A nanobody against a Chryseobacterium DUF6876 protein

A phenylalanine stands out at this site, flanked by a tyrosine and a second phenylalanine where a strand runs into a loop. It belongs to the target, a DUF6876 domain-containing protein from Chryseobacterium sp. All structures and changes in binding described here are computed, and none is measured.

Target sequence: MKNPGISANEFYNHLSGTEQYYTYFFGFVFTDGVKIIAEEEQCFWLIDCIVSYQLSEKFRQEEFQVWKLERVKETQFRLTATDGNNKVLATQDIPFSDFFFNEFTIWKEGNVLLLPIEH

Starting nanobody: QVQLQESGGGLVQAGGSLKLSCTASGLTPSARLMGWFRQIARKKREFVASILLSTGFLNYLDSVKGRFIISRDDAKNTLYLQMNSLKPEDTAVYYCAALARLDDGDVNYYRDYWGQGTQVTVSS

In silico complex, binder last:
């Protein structure tokens, strides 16, 4: 059974590679692992949020981004983007979500959204 | 069939205001994100503002933040862009766009839809 004390990445650690890519907005694609978690955990809203930042050229030119969703308390979350070198690119408070796990990390690498383990 | 139609463009003096409208048909229930883009003099389209439909999150191009206000009327399937304190550099064709998630049998996918554009001209 799922345990919110572990990350979504840890729970889904068997999703270590992708066989195909799925089309998204503005030439972005995402992997099997991203698709499966977004469907199972009903969190396409998170994918939508990440891509909404990429509409800005300032963000899109950052080739590598680490997006981390973290529970602050109860139903409140914080979404943080970094460049992989601890430079914070964005922080967004999420005042309410029923996301099950305490954290979930997605990478943006070029035009691809993927799980860290799928790299 | 998804169709987006912009209106409300025109000629306005610097410092003035305009309100753009984008009426969507055939888009609900699939829409995830709606937004405004603009194209200046055959340059690459640039992002202006967006609203994420699941959360209500708003995002703005830095140069328009505080001057432009995106909003939506769900009952009318209409997206708005209130443009205040307009500057000559805001002169462009403004496009409405929508991102939808479609279910095509065994595979879900995303598709973007675009309107035909409305001209905004800001004179000094």
């Amino acid at each position: 059974m799922k345990n919110p004390g572990i990350s979504a990445n840890e729970f889904y650690n068997h999703l270590s590679g992708t066989e195909q890519y799925y089309t998204y907005f503005f030439g972005f694609v995402f992997t099997d692992g991203v698709k499966i978690i977004a469907e199972e955990e009903q969190c396409f809203w998170l994918i939508d949020c990440i891509v909404s930042y990429q509409l800005s050229e300032k963000f899109r030119q950052e080739e590598f981004q680490v997006w981390k969703l973290e529970r602050v308390k109860e139903t409140q979350f914080r979404l943080t983007a970094t460049d992989g070198n601890n430079k914070v690119l964005a922080t967004q408070d999420i005042p309410f979500s029923d996301f099950f796990f305490n954290e979930f990390t997605i990478w943006k690498e070029g035009n691809v959204l993927l799980l860290p383990i799928e790299h | 069939q998804v169709q987006l139609q912009e209106s409300g463009g025109g000629l306005v003096q610097a410092g003035g205001s305009l309100k753009l409208s984008c009426t969507a048909s055939g888009l609900t229930p699939s829409a995830r994100l709606m937004g405004w883009f603009r194209q200046i003099a055959r340059k690459k389209r640039e992002f202006v503002a967006s609203i994420l439909l699941s959360t209500g999150f708003l995002n703005y191009l830095d140069s328009v933040k505080g001057r432009f206000i995106i909003s939506r009327d769900d009952a009318k399937n209409t997206l708005y862009l209130q443009m205040n304190s307009l500057k000559p550099e805001d002169t462009a064709v403004y496009y409405c766009a929508a991102l939808a998630r479609l279910d095509d049998g065994d595979v879900n996918y995303y598709r973007d839809y675009w309107g035909q554009g409305t001209q905004v001209t800001v004179s000094s």

Numbering is sequential along each chain, with no antibody scheme applied. The aromatic trio is target Y24, F25 and F26, and nearby helices supply F44, W45, D48 and S52. Mutations are always in the binder, and each mutant is made from the parent, the best design so far.

Mutant 1. R32Y and Y110L go in together. R32 in CDR1 touches target F44 and forms a salt bridge with D48, while Y110 in CDR3 meets target Y24, F30 and F44 and shares a backbone hydrogen bond with T23. The mutant likely ranks below the parent. The pose shifts, with Y32 against target F25 and D48 and L110 against Y24 and F25. Losing the salt bridge may matter, but the mutations cannot be separated.

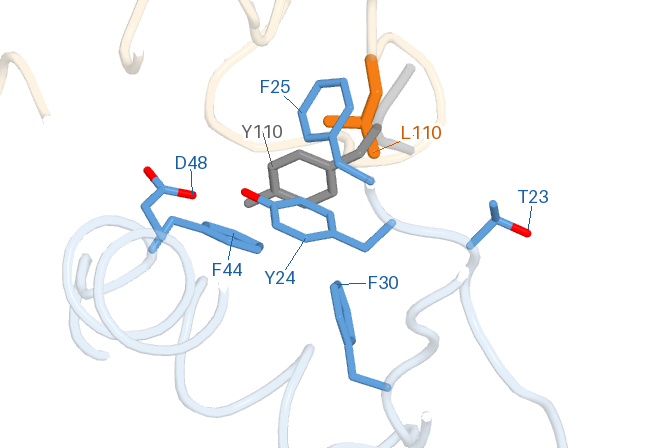
Y110L beside target T23, Y24, F25 and F44, with the old side chain gray, the new one orange and target residues blue. Here and below, any dashes link polar atoms that lie close in one sampled model; some don't hold up in repeat predictions, and the text doesn't count them.

Mutant 2. L99F and N108V both alter CDR3, where L99 rests on target Y24 and F25 and N108 hydrogen-bonds to E39. The binder is now predicted to bind more readily and becomes the parent. In a shifted pose, F99 lies against target F25 and F26, and V108 has no lasting partner. Contact between rings is a plausible gain, though either mutation could contribute.

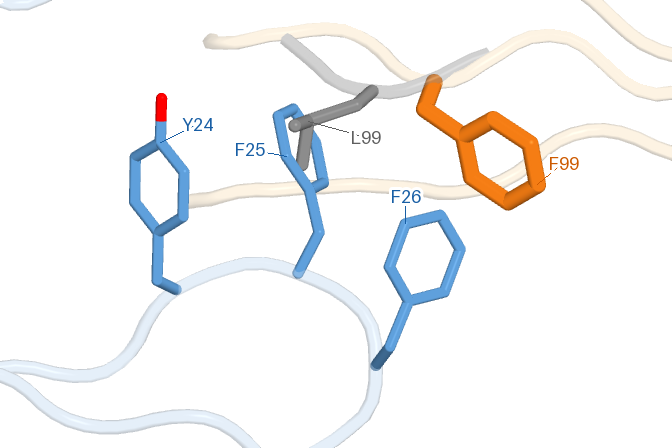
L99F beside target Y24, F25 and F26.

Mutant 3. Y110H replaces a ring that now touches target T23, Y24 and F25. The change is modelled as affinity-neutral, so the parent stays. H110 still meets target Y24 and F25 and hydrogen-bonds to the Y24 backbone, apparently for no net benefit.

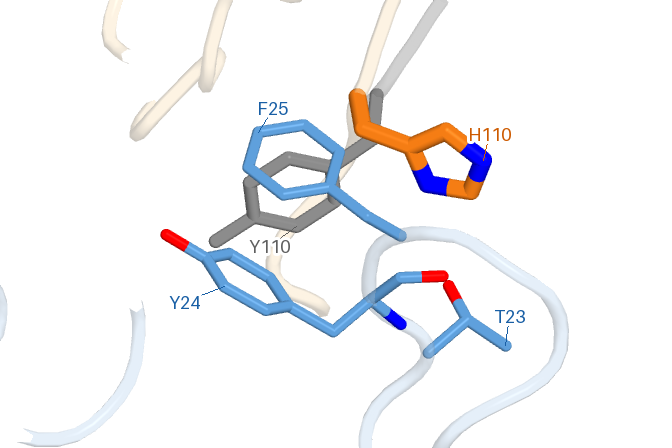
Y110H beside target T23, Y24 and F25.

Mutant 4. L33I changes a CDR1 residue that only grazes target S52 and L55. The mutant is expected to engage the target more strongly and is carried forward. I33 contacts target F25 and F26. Branching nearer the backbone seems to present the same hydrophobic bulk to the aromatic patch.

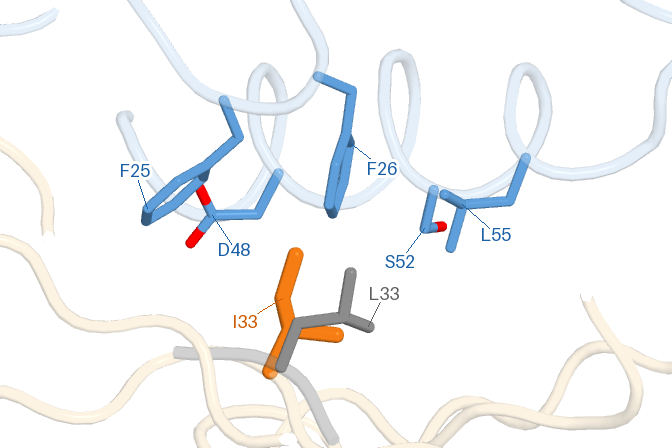
L33I among target F25, F26, S52 and L55.

Mutant 5. R32F replaces the arginine that touches target F25 and pairs with D48. The mutant likely ranks far below the parent. F32 meets target Y24, F25 and D48, but binder I33 loses F25 and F26. Binder R101 takes up a salt bridge with D48, which does not appear to make up for a neutral ring beside that acid and the lost packing.

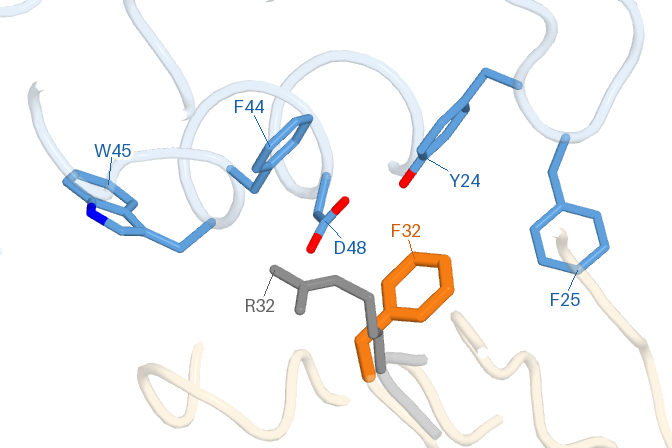
R32F among target Y24, F25 and D48.

Mutant 6. Y110V shrinks the side chain lying along target T23, Y24 and F25. The binder is predicted to bind more readily, and this is the new parent. V110 keeps target Y24 and F25, while binder R101 gains Y24 and V108 gains Y24 and F30. A compact residue may let the rest of CDR3 settle closer.

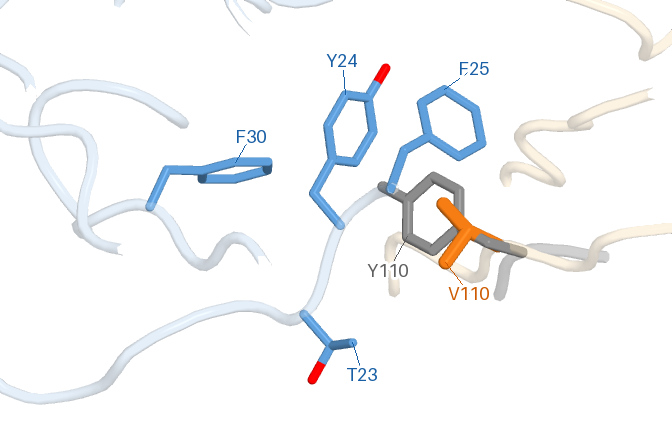
Y110V beside target T23, Y24, F25 and F30.

Mutant 7. F99D puts an acid in place of the ring against target F25 and F26. The computed effect is a large loss of affinity. D99 touches only F25, and binder I33 loses F26, although binder D112 gains it. A carboxylate probably pays heavily for giving up water beside these rings.

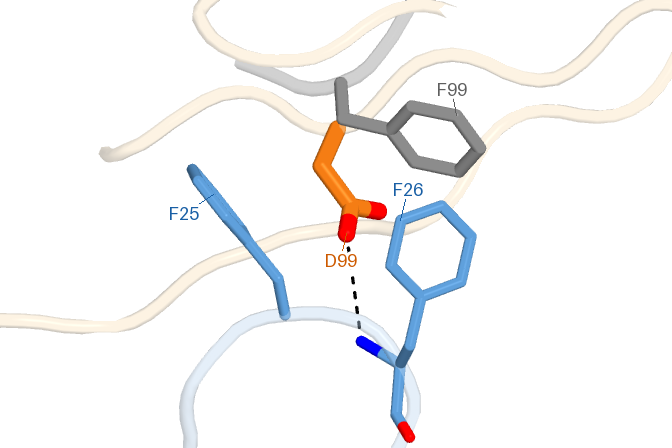
F99D beside target F25 and F26.

Mutant 8. I33T and V110L change the residues that contact target F25 and F26, and Y24 and F25, respectively. The mutant is expected to engage the target less strongly than the parent. T33 makes no persistent contact. L110 spans target T23 to F25, but binder V108 lets go of Y24 and F30. Lost hydrophobic cover at 33 and crowding at 110 are both possible causes.

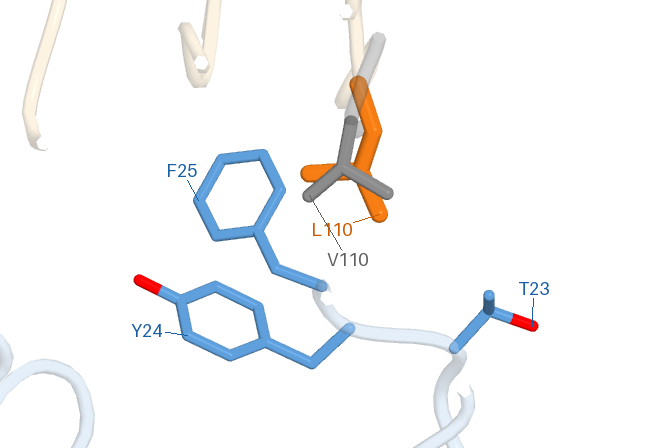
V110L beside target T23, Y24 and F25.

Mutant 9. S54Y and F99P are combined. S54 in CDR2 just brushes target W45, and F99 rests on F25 and F26. The mutant likely ranks far below the parent. Y54 lies against target W45 and P99 still reaches both phenylalanines, so the contacts explain little. Proline may distort CDR3, but the tyrosine could also be responsible.

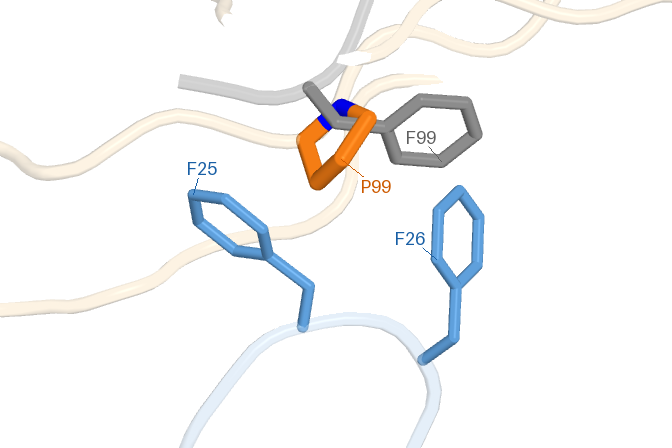
F99P beside target F25 and F26.

Mutant 10. R101L removes a CDR3 charge whose side chain touches target Y24 and F44. Predicted binding is about as before, and the parent stays. L101 keeps Y24, binder R32 gains a hydrogen bond to that tyrosine, and binder V108 loses Y24 and F30. The charge at 101 seems dispensable here.

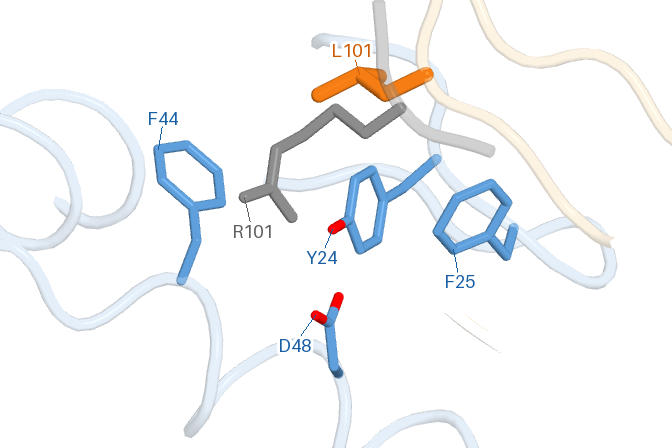
R101L near target Y24, F25 and F44.

Mutant 11. I33D and S54N replace the isoleucine on target F25 and F26 and the serine at the edge of W45. The pair is modelled as strongly affinity-reducing. D33 hydrogen-bonds to target S52 and leaves the rings, while N54 still only skims W45. The acid is the likelier cause, since it trades hydrophobic contact for a negative charge near target D48, but it is not tested alone.

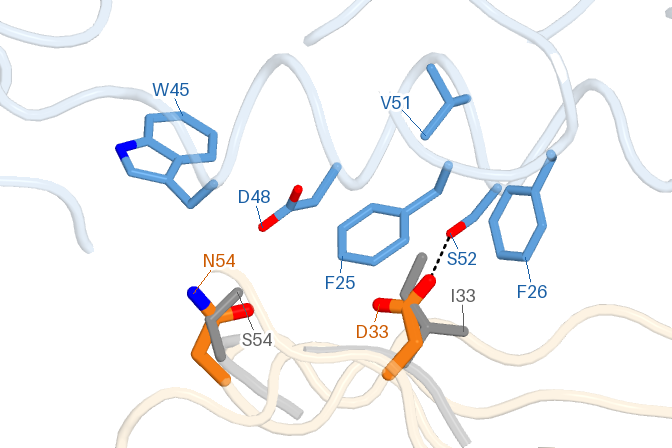
I33D and S54N among target F25, F26, W45, D48 and S52.

Mutant 12. F99M exchanges the ring on target F25 and F26 for a flexible chain. The mutant is expected to engage the target less strongly than the parent. M99 touches the same residues, which suggests that a flat, rigid ring fits them better than hydrophobic bulk alone.

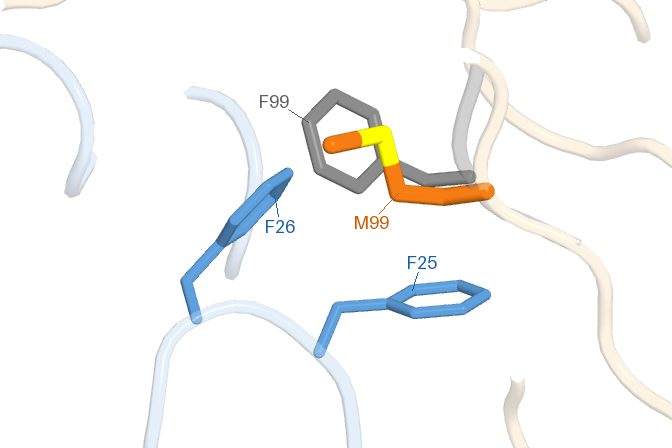
F99M beside target F25 and F26.

Mutant 13. R32F and F57R go in together. R32 contacts target F25 and D48, and F57 in CDR2 contacts Y53 and Q92. The mutant likely ranks far below the parent. F32 keeps the same neighbours, R57 retains only target Y53, and binder I33 loses F26. R32F alone carries a large predicted penalty in mutant 5, so little can be inferred about F57R.

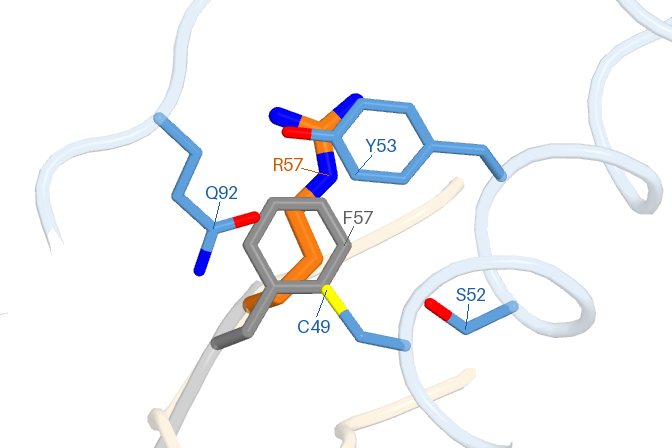
F57R near target C49, S52, Y53 and Q92.

Mutant 14. R32Y and L52M alter the arginine on target F25 and D48 and the CDR2 leucine on D48 and C49. The binder is now predicted to bind far less readily. Y32 has no stable partner, while M52 keeps the leucine's contacts and adds target W45. The result fits the other aromatic replacements at 32, though a cost from methionine is not excluded.

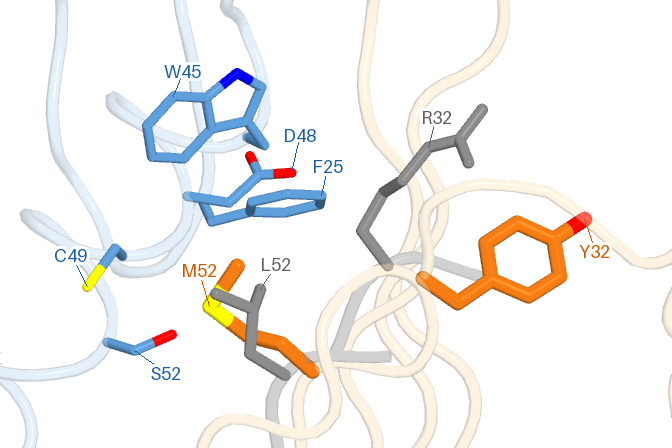
L52M and R32Y among target F25, W45, D48 and C49.

Mutant 15. N59Y and D106G are combined. N59 in CDR2 hydrogen-bonds to the backbone of target S52, and D106 in CDR3 hardly reaches K35. The pair is modelled as affinity-enhancing, and both are kept. Y59 lies across target S52, Y53 and Q92 and hydrogen-bonds to Q92, while binder F57 moves from Q92 to P95. G106 makes no regular contact. The tyrosine's broader reach is the visible gain, but glycine could also help by relaxing CDR3.

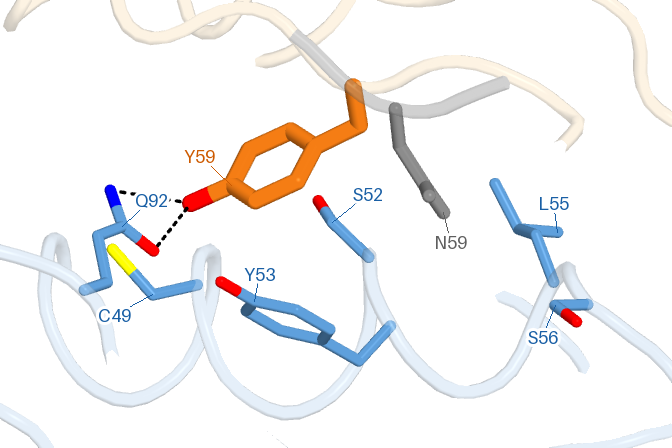
N59Y beside target S52, Y53 and Q92.

Mutant 16. L52V shortens the side chain on target D48 and C49. The mutant is expected to engage the target about as strongly as the parent, which stays. V52 keeps only D48, binder F57 trades I94 and P95 for Y53 and Q92, and binder Y59 loses its hydrogen bond. CDR2 seems able to rearrange here at little cost.

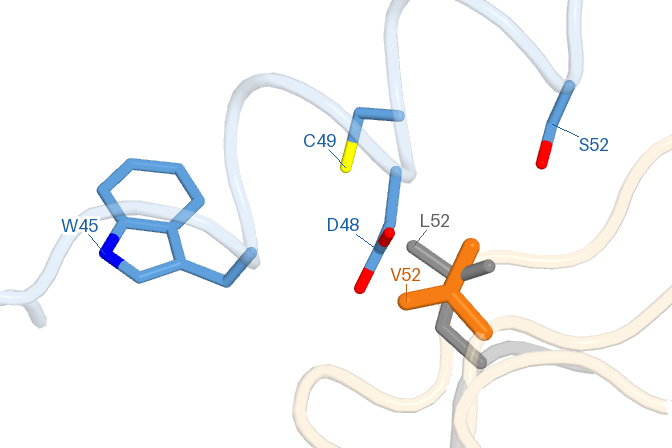
L52V beside target D48 and C49.

Mutant 17. I33G removes the side chain that now contacts target F25, F26 and D48. The mutant likely ranks far below the parent. G33 holds no contact, binder R32 loses its hydrogen bond to target Y24, and binder R101 loses a salt bridge with E39. An unfilled space and a looser CDR1 could both contribute.

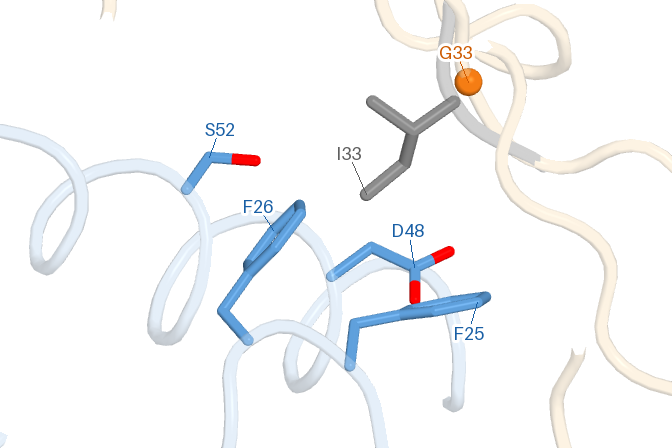
I33G among target F25, F26 and D48.

Mutant 18. I33L restores the starting residue in place of the isoleucine on target F25, F26 and D48. The binder is predicted to bind less readily. L33 reaches only F26, and the hydrogen bonds from binder R32 to Y24 and from Y59 to Q92 disappear. As in mutant 4, shape appears to matter even at equal size.

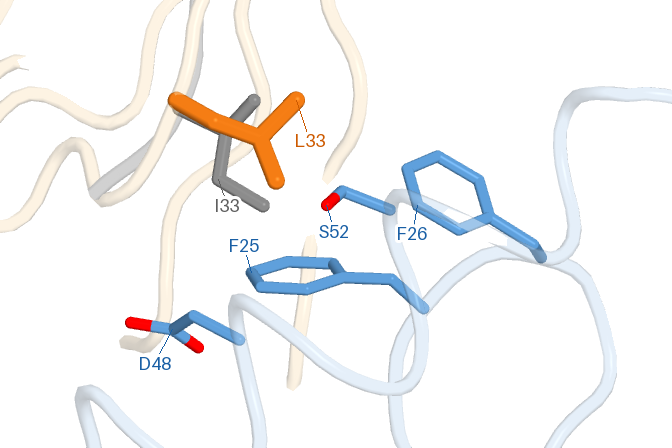
I33L among target F25, F26 and D48.

The best design overall is mutant 15, carrying L33I, N59Y, L99F, D106G, N108V and Y110V. It is predicted to bind far better than the start, and its modelled interface is confident.

Final sequence: QVQLQESGGGLVQAGGSLKLSCTASGLTPSARIMGWFRQIARKKREFVASILLSTGFLYYLDSVKGRFIISRDDAKNTLYLQMNSLKPEDTAVYYCAAFARLDDGGVVYVRDYWGQGTQVTVSS

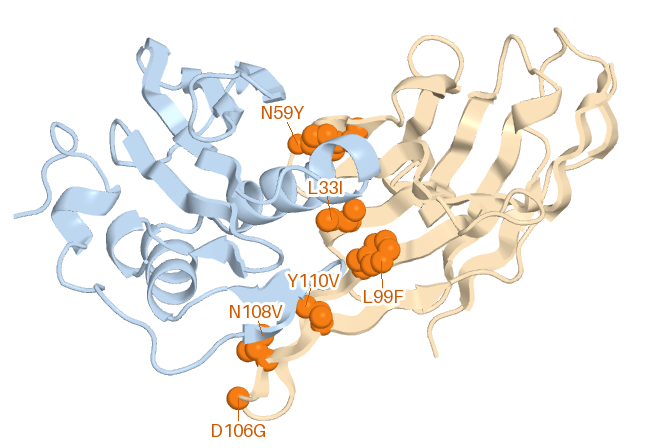
The final complex, with the target pale blue, the binder pale orange and side chains that differ from the start as orange spheres.

The predictions favor a binder that covers target Y24, F25 and F26 with well-shaped hydrophobic side chains. That means isoleucine at binder position 33, an aromatic ring at 99 and a compact valine at 110. They also favor arginine at 32, which in the final model pairs with target D48 and hydrogen-bonds to Y24.

Along the helix, binder F37 and F47 rest on target L55 and F57 reaches C49, I94 and P95. Tyrosine at 59 appears to suit the surface of target S52, Y53 and Q92, though it is only tested together with D106G. There is some latitude for valine at 52 and leucine at 101.

The predictions argue against aromatic replacements for R32, glycine or leucine at 33, and aspartate or methionine at 99. Polar residues at 33 and proline at 99 also fare poorly, but only appear alongside other mutations. Above all, the models disfavor an acid or an empty space against the target's paired phenylalanines.